The target was the anti-sigma factor NepR domain-containing protein from Myxococcota.

Target sequence: MDQDPLDDVVRELLLERTQGLDGPRTAAFIDGWGSLMKLMRRVDLLMPAAPPEVLAALEAILRRIRQAQDRVLEDDD

Starting nanobody (numbered sequentially, like the target): QVQLQESGGGLVQAGGSLRLSCAASGRTKSILVMGWFRQAPGKEREFVAAIIRIPNKTYDADSVKGRFAISRDNAKNTVYLQMNSLKPEDTAVYYCAADDWGPSNMFGGGYDYWGQGTQVTVSS

Modelled complex:
């Protein structure tokens, strides 16, 4: 695969959507991003008795999002 | 996953300067936000300064504005806090914090990773 399509979505959210924001709005946006990602990691609260295949699928999704974020950060350094 | 180590604390007279360092190790490629907090005896931990990697922005608390400056050395995954014109009220344990996803509350301490702290004591 040439490129994960999530890279473009993550780049839009972290770089393009923040370019015109002032300092306080940038901080609020980053806090929102972090809050949602941390909530998504709490599948134990969302589905306390989730079957193992559901847990594995969610972990794979979160891993893909993390990898996209890592690539966006590396590309823009 | 990420380990933070502060250094540079110590005893200094009022009006003096110190530079704190926070070195990050481990999975440092993903760190999006780093910050400094401080806690004086009998008080709650308070925000001092933060730096976002992308977009590259810095923030500092009103109580230290114009006196403290946060900066980052991307090559070494190190954040600095330059503290000038120190006052006895700045006496505290200073903590480095970092977050790879973005903190849940950048100014309120919603970070996943914290250092052990370094003591800064400002004598009058």
């Amino acid at each position: 695969m040439d490129q994960d399509p999530l890279d473009d979505v993550v780049r839009e959210l972290l770089l393009e959507r923040t370019q015109g924001l002032d300092g306080p709005r940038t901080a609020a946006f980053i806090d929102g991003w972090g809050s949602l990602m941390k909530l998504m990691r709490r599948v134990d609260l969302l589905m306390p008795a989730a079957p193992p295949e559901v847990l594995a699928a969610l972990e794979a999704i979160l891993r893909r999002i993390r990898q996209a974020q890592d690539r966006v950060l590396e590309d823009d350094d | 996953q990420v380990q933070l180590q502060e250094s540079g604390g110590g005893l200094v007279q009022a009006g003096g300067s110190l530079r704190l360092s926070c070195a990050a190790s481990g999975r440092t490629k993903s760190i999006l936000v780093m910050g400094w907090f401080r806690q004086a005896p009998g008080k709650e931990r308070e925000f001092v300064a933060a730096i976002i990697r992308i977009p590259n922005k810095t923030y500092d608390a009103d109580s230290v504005k114009g006196r403290f400056a946060i900066s980052r050395d991307n090559a070494k995954n190190t954040v600095y806090l330059q503290m000038n014109s120190l006052k006895p009220e700045d006496t505290a344990v200073y903590y480095c914090a970092a977050d790879d996803w973005g903190p849940s509350n950048m100014f309120g301490g919603g970070y996943d990773y914290w250092g052990q702290g370094t003591q800064v004591t400002v004598s009058s």

All structures and binding outcomes here were predicted from modeled complexes, and none was measured.

## Trial 1: P55R

Engineered into the starting design, the P55R mutation tightened predicted binding to the target. Pro55, in the binder's CDR2, had rested against the target's Thr18 and Thr26. Arg55 hydrogen-bonded to the target's Thr18 and to the backbone at Leu15 and Thr18, lay against Gln19, and made a backbone hydrogen bond to Asp76. Next door, the binder's Ile54 shifted from the target's Leu73 to Ile30.

Unlike proline, arginine has a free backbone NH and a long, positively charged side chain, either of which could suit a site beside the target's acidic tail. This design became the incumbent.

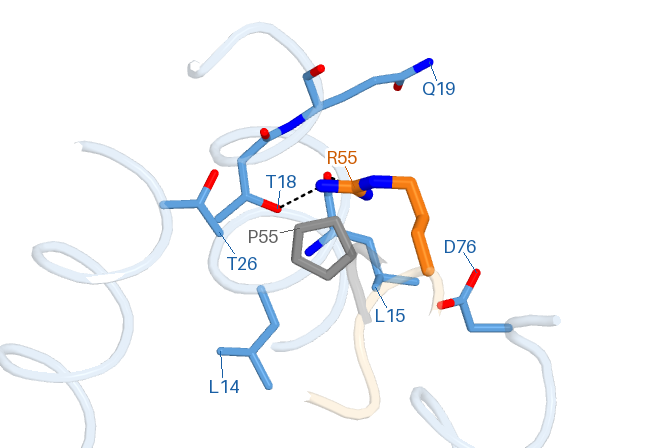
P55R near the target's Leu15, Thr18, Gln19 and Asp76, with the old side chain in gray, the new one in orange and target residues in blue. Here and below, any dashes link polar atoms that lie close in one sampled model; the discussion ignores those that don't recur across predictions.

## Trial 2: P103H

P103H on the target: probable impairment of binding. Pro103, in CDR3, had only grazed the target's Ile30, Asp31 and Lys38, whereas His103 pressed against Gly34 and Lys38. Despite that closer contact, the binder's Asp99 lost its salt bridge to the target's Lys38, and the binder's Tyr59 let go of the target's Ala27. Proline may have mattered more for shaping the loop than for touching the target. The incumbent stayed.

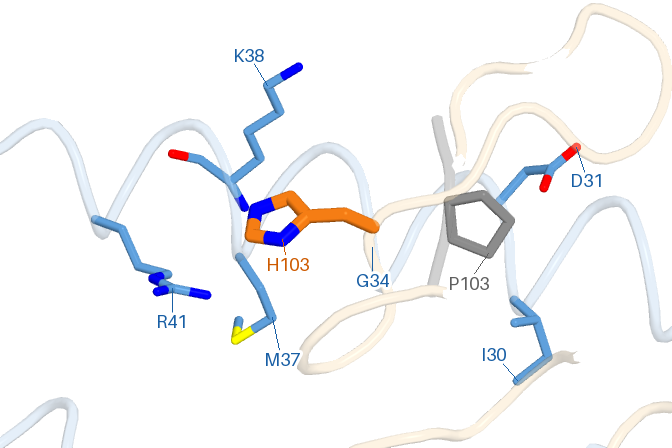
P103H with the target's Ile30, Asp31, Gly34 and Lys38.

## Trial 3: R53L

As a result of R53L, a great deal of predicted affinity was lost. Arg53, in CDR2, had leaned on the target's Leu73, and in the starting model it had also formed a salt bridge with Asp77. Leu53 found no lasting contact, and the binder's Arg55 lost its hydrogen bonds with the target's Leu15 and Asp76.

Leucine might seem a natural partner for the hydrophobic Leu73, but arginine probably offered both the reach to get there and a charge that complemented the acidic residues nearby. Arg53 was kept.

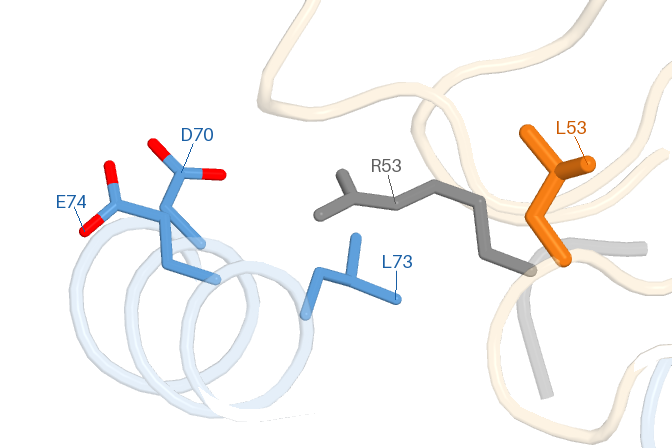
R53L with the target's Asp70, Leu73 and Glu74.

## Trial 4: R27W+S104L

According to the prediction, R27W+S104L made the binder about as good at holding the target as the incumbent. Arg27, in CDR1, had sat close to the like charge of the target's Arg66. Trp27 removed that pairing but made no stable contact itself. In CDR3, Ser104 had skimmed the target's Asp31, Ser35 and Lys38, and Leu104 settled against Ser35.

The binder's Lys29 and Ser30 gained contacts with the target's Arg66 and Asp70, respectively, while its Gly110 lost a backbone hydrogen bond to Lys38. The mutations may each have been neutral or may have canceled out. Neither was carried forward.

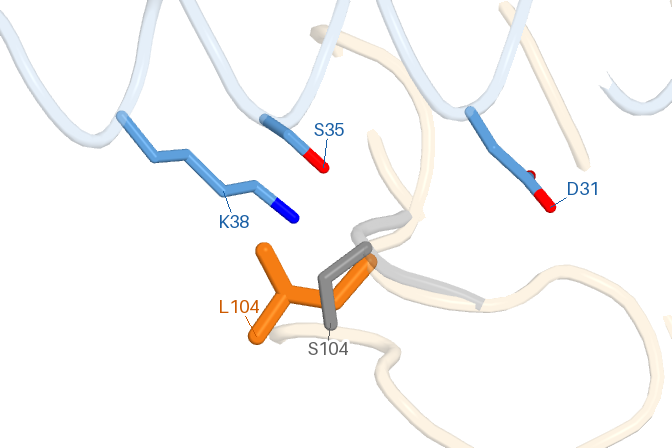
S104L with the target's Asp31, Ser35 and Lys38.

## Trial 5: W101M

W101M appeared to boost binding in the model. Trp101, in CDR3, had lain against the target's Met37, Ile65 and Arg66, with a main-chain hydrogen bond to Gly34. Met101 kept Met37 and Arg66, reached Gln69 and made its backbone hydrogen bond to Trp33. The binder's Ser104 also moved against the target's Lys38.

A slim, flexible hydrophobic chain may fit between the target's helices more easily than a rigid indole. That fit seems to have outweighed the loss of the binder's Asp100 salt bridge to Arg66 and of backbone hydrogen bonds from its Gly102 and Gly110 to Lys38. Met101 joined Arg55 in the incumbent.

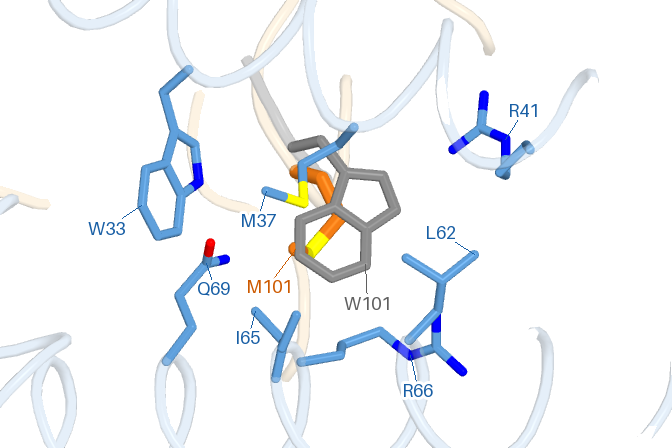
W101M among the target's Trp33, Met37, Ile65, Arg66 and Gln69.

## Trial 6: N105M

Introduced into the incumbent, N105M loosened predicted binding. Asn105 and Met105 alike only brushed the target's Asp31, so the added hydrophobic bulk in CDR3 found no partner. The cost may have been indirect, since the binder's Met101 lost its contacts with the target's Trp33 and Gln69 and moved toward Arg41. The mutation was dropped.

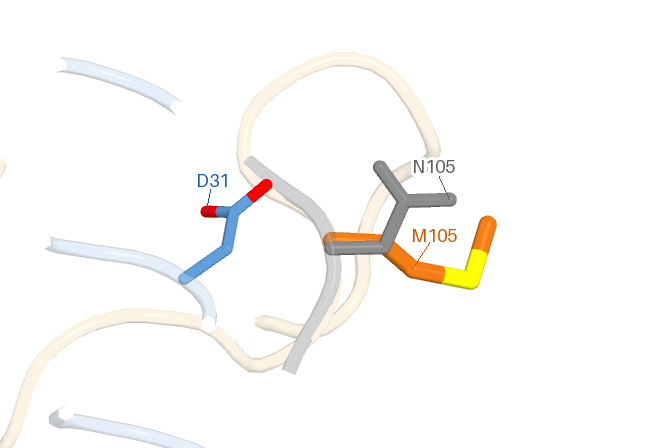
N105M beside the target's Asp31.

## Trial 7: P103N

P103N on the target: binding probably impaired. Like the proline, Asn103 made only glancing contact around the target's Ile30, Asp31, Gly34 and Ser35. The binder's Asp100 gained a salt bridge to the target's Arg41, but both it and Met101 lost hold of Gln69. As with histidine, the bridge from the binder's Asp99 to the target's Lys38 disappeared, which again suggested that proline helped arrange CDR3. The incumbent was unchanged.

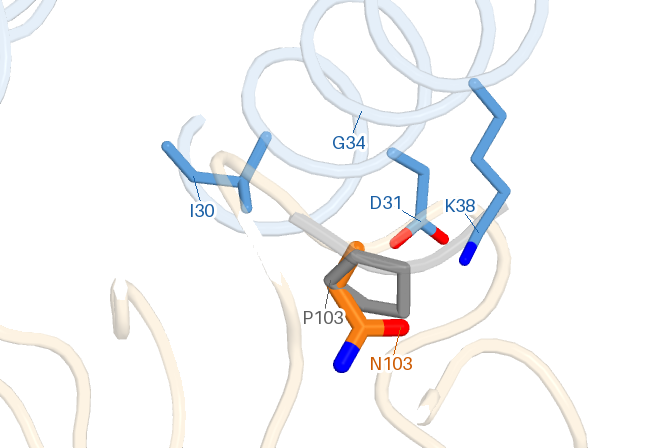
P103N with the target's Ile30, Asp31, Gly34 and Lys38.

## Trial 8: P103Q

With P103Q, predicted affinity toward the target fell sharply. Gln103 made a hydrogen bond to the target's Asp31, which proline had hardly reached, and the binder's Asp100 regained its salt bridge to Arg66. However, Asp100 lost its backbone hydrogen bond to the target's Gln69, and Asp99 again parted from Lys38.

That last loss was common to histidine, asparagine and glutamine, consistent with a structural role for the proline ring. The contacts did not explain why glutamine fared so much worse. Pro103 stayed.

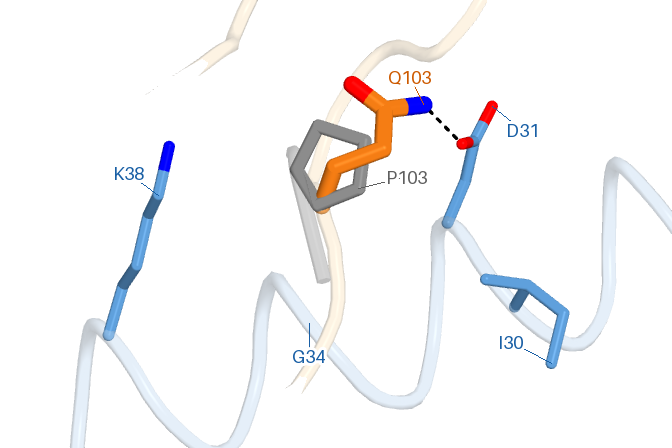
P103Q with the target's Ile30, Asp31, Gly34 and Lys38.

## Trial 9: V33A

The prediction was that V33A left the binder no better or worse at holding the target. Val33, in CDR1, had been at the fringe of the target's Ile30, and Ala33 made no consistent contact. The binder's Leu32 also slipped off Ile30, while its Ser104 picked up the target's Ser35. Valine apparently contributed little directly, but trimming it brought no benefit, so the incumbent stood.

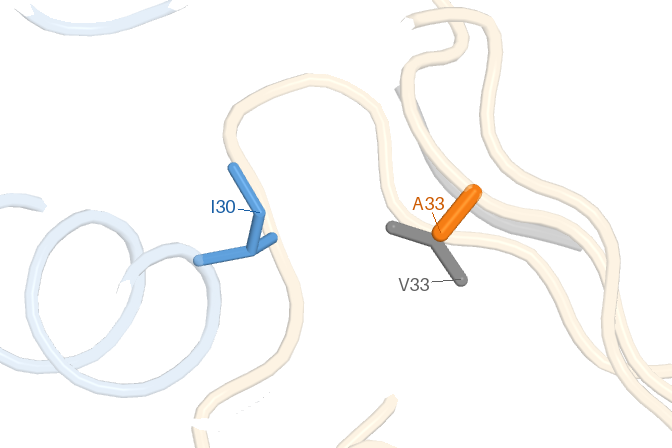
V33A near the target's Ile30.

## Trial 10: K29R+L32F

K29R+L32F appeared to strengthen modeled binding. Both mutations lay in CDR1. Arg29, like the lysine before it, only skirted the target's Asp70 and Glu74. Phe32 contacted the target's Ile30 and Leu73, as leucine had, and the binder's Ile52 also closed onto Ile30. The binder's Arg55 and Met101 lost contact with the target's Gln19 and Gln69, respectively.

A larger aromatic side chain could plausibly fill this hydrophobic patch more fully, but neither mutation was tested alone, so the gain belonged to the pair. Both entered the incumbent.

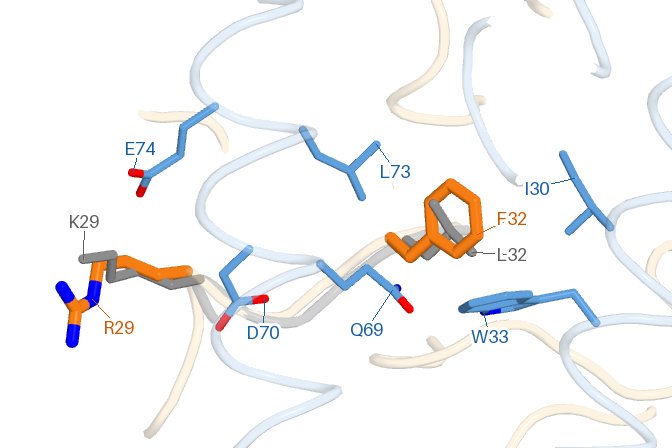
K29R+L32F with the target's Ile30, Asp70, Leu73 and Glu74.

## Trial 11: S30E

Built into the incumbent, S30E weakened predicted binding. Ser30, in CDR1, had rested against the target's Arg66. Glu30 formed a salt bridge with that arginine but also lay against the target's Asp70, and the binder's Met101 lost contact with Ile65. Placing one carboxylate beside another may have cost more than the salt bridge returned. Serine was retained.

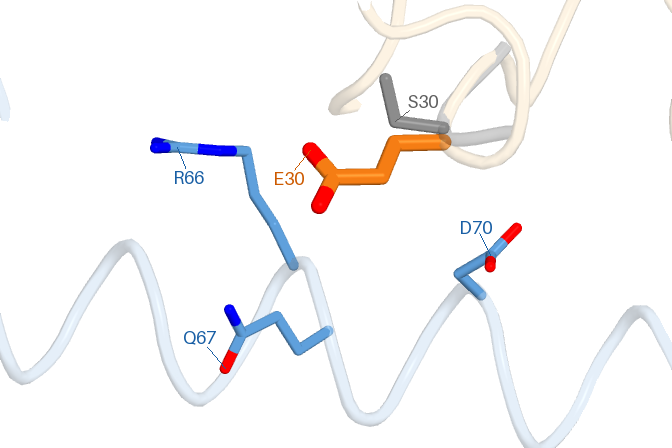
S30E with the target's Arg66, Gln67 and Asp70.

## Trial 12: I52V+G102A

I52V+G102A on the target: a likely setback for binding. In CDR2, the shorter Val52 kept isoleucine's contact with the target's Ile30. In CDR3, Ala102 remained in marginal contact with the target's Gly34 and Lys38, as glycine had been, and edged toward Ile30 and Trp33.

The neighboring binder residue, Met101, traded its backbone hydrogen bond with the target's Trp33 for one with Gln69 and left Ile65. Either thinner packing at 52 or an extra methyl group close to the target helix could have been responsible. Neither mutation was kept.

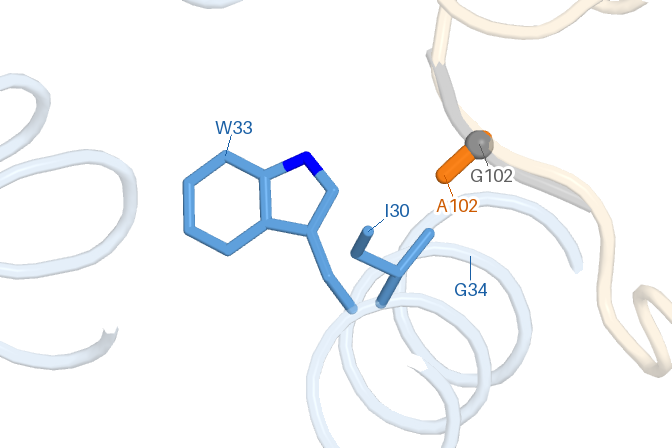
G102A with the target's Ile30, Trp33 and Gly34.

## Trial 13: D99W+G102H

As a result of D99W+G102H, predicted affinity dropped steeply. The variant could not be placed reliably on the target, so its new contacts were unknown. The binder's Asp99 had formed a salt bridge with the target's Lys38, and Gly102 had sat just off Gly34 and Lys38. Removing the charge and adding bulky rings to CDR3 could each have disrupted the fit, and their effects could not be separated. The incumbent remained.

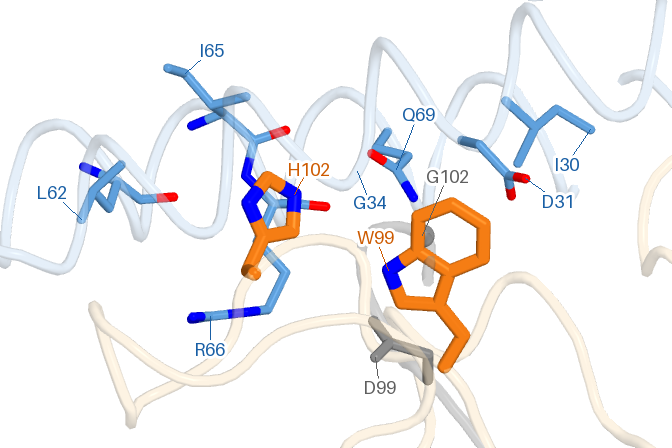
D99W+G102H laid onto the incumbent's pose, with the target's Ile30, Gly34, Ile65, Arg66 and Gln69.

## Trial 14: I52T

According to the prediction, I52T made the binder worse at holding the target. Thr52 still met the target's Ile30, but the binder's Ile54 slid from Leu15 to Thr18, and its Met101 lost Ile65. Threonine is smaller and more polar than isoleucine, and probably covered the hydrophobic surface less well. The earlier valine variant fitted a preference for the larger side chain, although it carried a second mutation. Ile52 stayed.

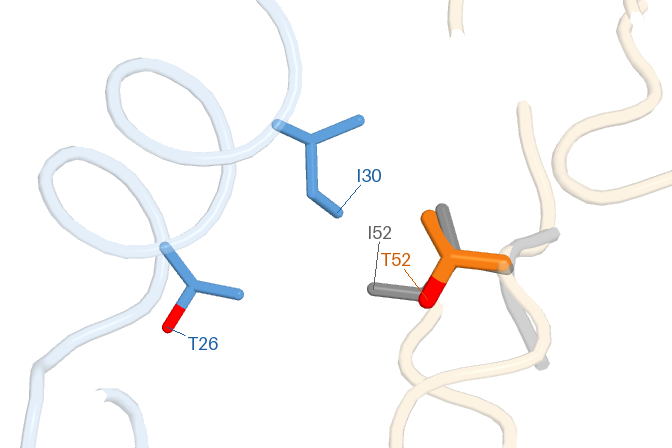
I52T with the target's Thr26 and Ile30.

## Trial 15: F107L

In the model, F107L appeared to compromise binding. Phe107, in CDR3, had covered the target's Ala27, with which Leu107 could not keep contact. The binder's Tyr59 also lost its hydrogen bonds to the target backbone at Gly23 and Ala27, and its Ile52 moved from Ile30 to Thr26. The aromatic ring probably supplied the reach to meet a small alanine and may have steadied the neighboring contacts. The mutation was not adopted.

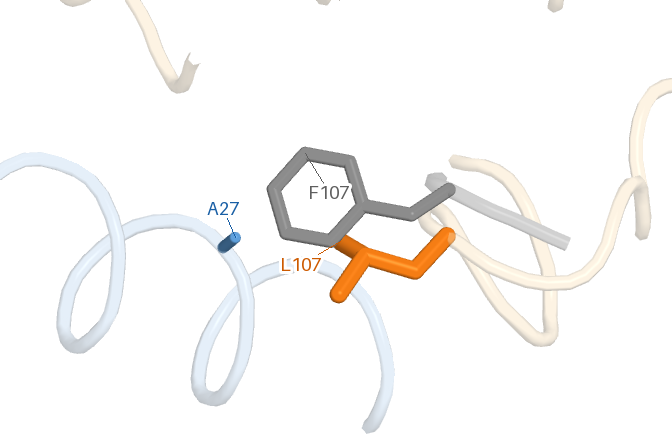
F107L beside the target's Ala27.

## Trial 16: S30T+Y59K

Engineered into the incumbent, S30T+Y59K loosened predicted binding. Thr30 exchanged serine's contact with the target's Arg66 for contacts with Asp70, Leu73 and Glu74, hydrogen-bonding to both acidic residues. In CDR2, Tyr59 had lain over the target's Gly23 and Ala27 and hydrogen-bonded to their backbone, whereas Lys59 reached only Pro24.

The binder's Arg29 also came close to the like-charged Arg66 of the target, and its Met101 lost Trp33 and Ile65. Losing the tyrosine was a plausible cause, but the pairing left threonine's own effect unknown. Both mutations were discarded.

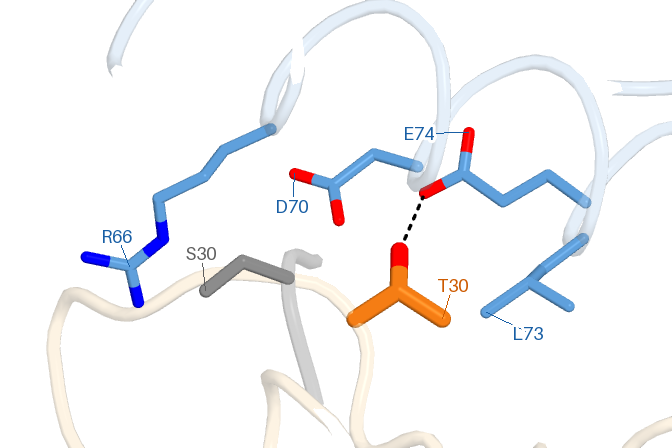
S30T with the target's Arg66, Asp70, Leu73 and Glu74.

## Trial 17: R55K

R55K on the target: probably a wash for binding. The binder's Arg55 had hydrogen-bonded with the target's Thr18 and Asp76, while Lys55 only grazed Asp76. The binder's Ile54 also lost the target's Leu14 and Ile30.

Since these losses made little difference, the earlier gain from P55R may have owed less to specific hydrogen bonds than to adding positive charge or removing proline. Arg55 was retained.

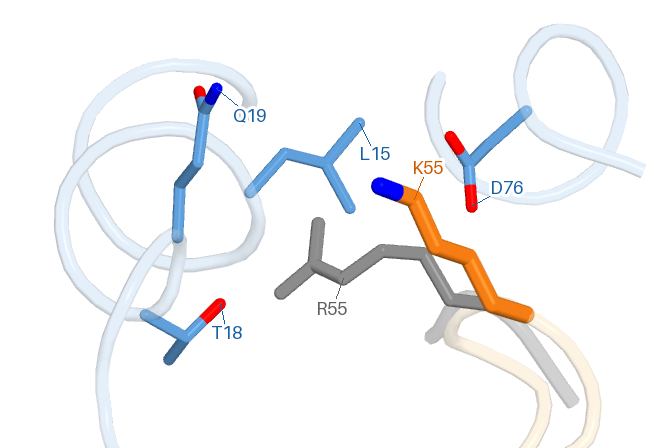
R55K with the target's Leu15, Thr18, Gln19 and Asp76.

## The resulting design

The best design overall carried K29R+L32F+P55R+W101M. It was predicted to bind far better than the starting nanobody, and its interface was modeled with confidence.

Final sequence: QVQLQESGGGLVQAGGSLRLSCAASGRTRSIFVMGWFRQAPGKEREFVAAIIRIRNKTYDADSVKGRFAISRDNAKNTVYLQMNSLKPEDTAVYYCAADDMGPSNMFGGGYDYWGQGTQVTVSS

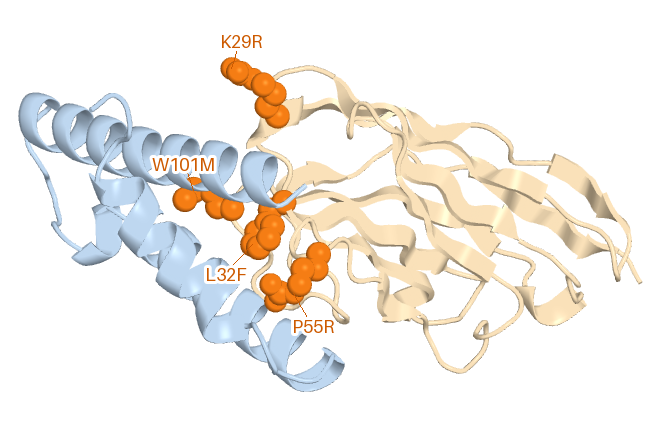
The whole final complex, with the target in pale blue, the binder in pale orange and the side chains that differ from the start as orange spheres.

## What the target wants from a binder

The predictions favored hydrophobic coverage of the target's helices. The binder's Phe32, Ile52, Ile54 and Met106 converged on the target's Ile30, with Phe32 also reaching Leu73 and Ile54 reaching Leu14 and Leu15. At binder position 101, flexible methionine was preferred to tryptophan against the target's Met37, Ile65 and Arg66. The binder's aromatic Tyr59 and Phe107 suited the small side chains around the target's Gly23 and Ala27.

The favored designs also matched charge on both flanks. Near the target's acidic Asp76 and Asp77, the binder did best with arginine at 53 and either arginine or lysine at 55. Across the interface, its Asp99, Asp100 and Asp112 paired with the target's Lys38, Arg66 and Arg41.

The predictions argued against replacing the binder's Pro103, shortening Arg53 or Phe107 to leucine, making position 52 smaller and polar, or placing methionine at 105 or glutamate at 30. Enlarging Gly102 was also suspect, though it was tried only alongside other mutations. A new hydrogen bond or salt bridge was not enough to improve predicted binding when established contacts were lost with it.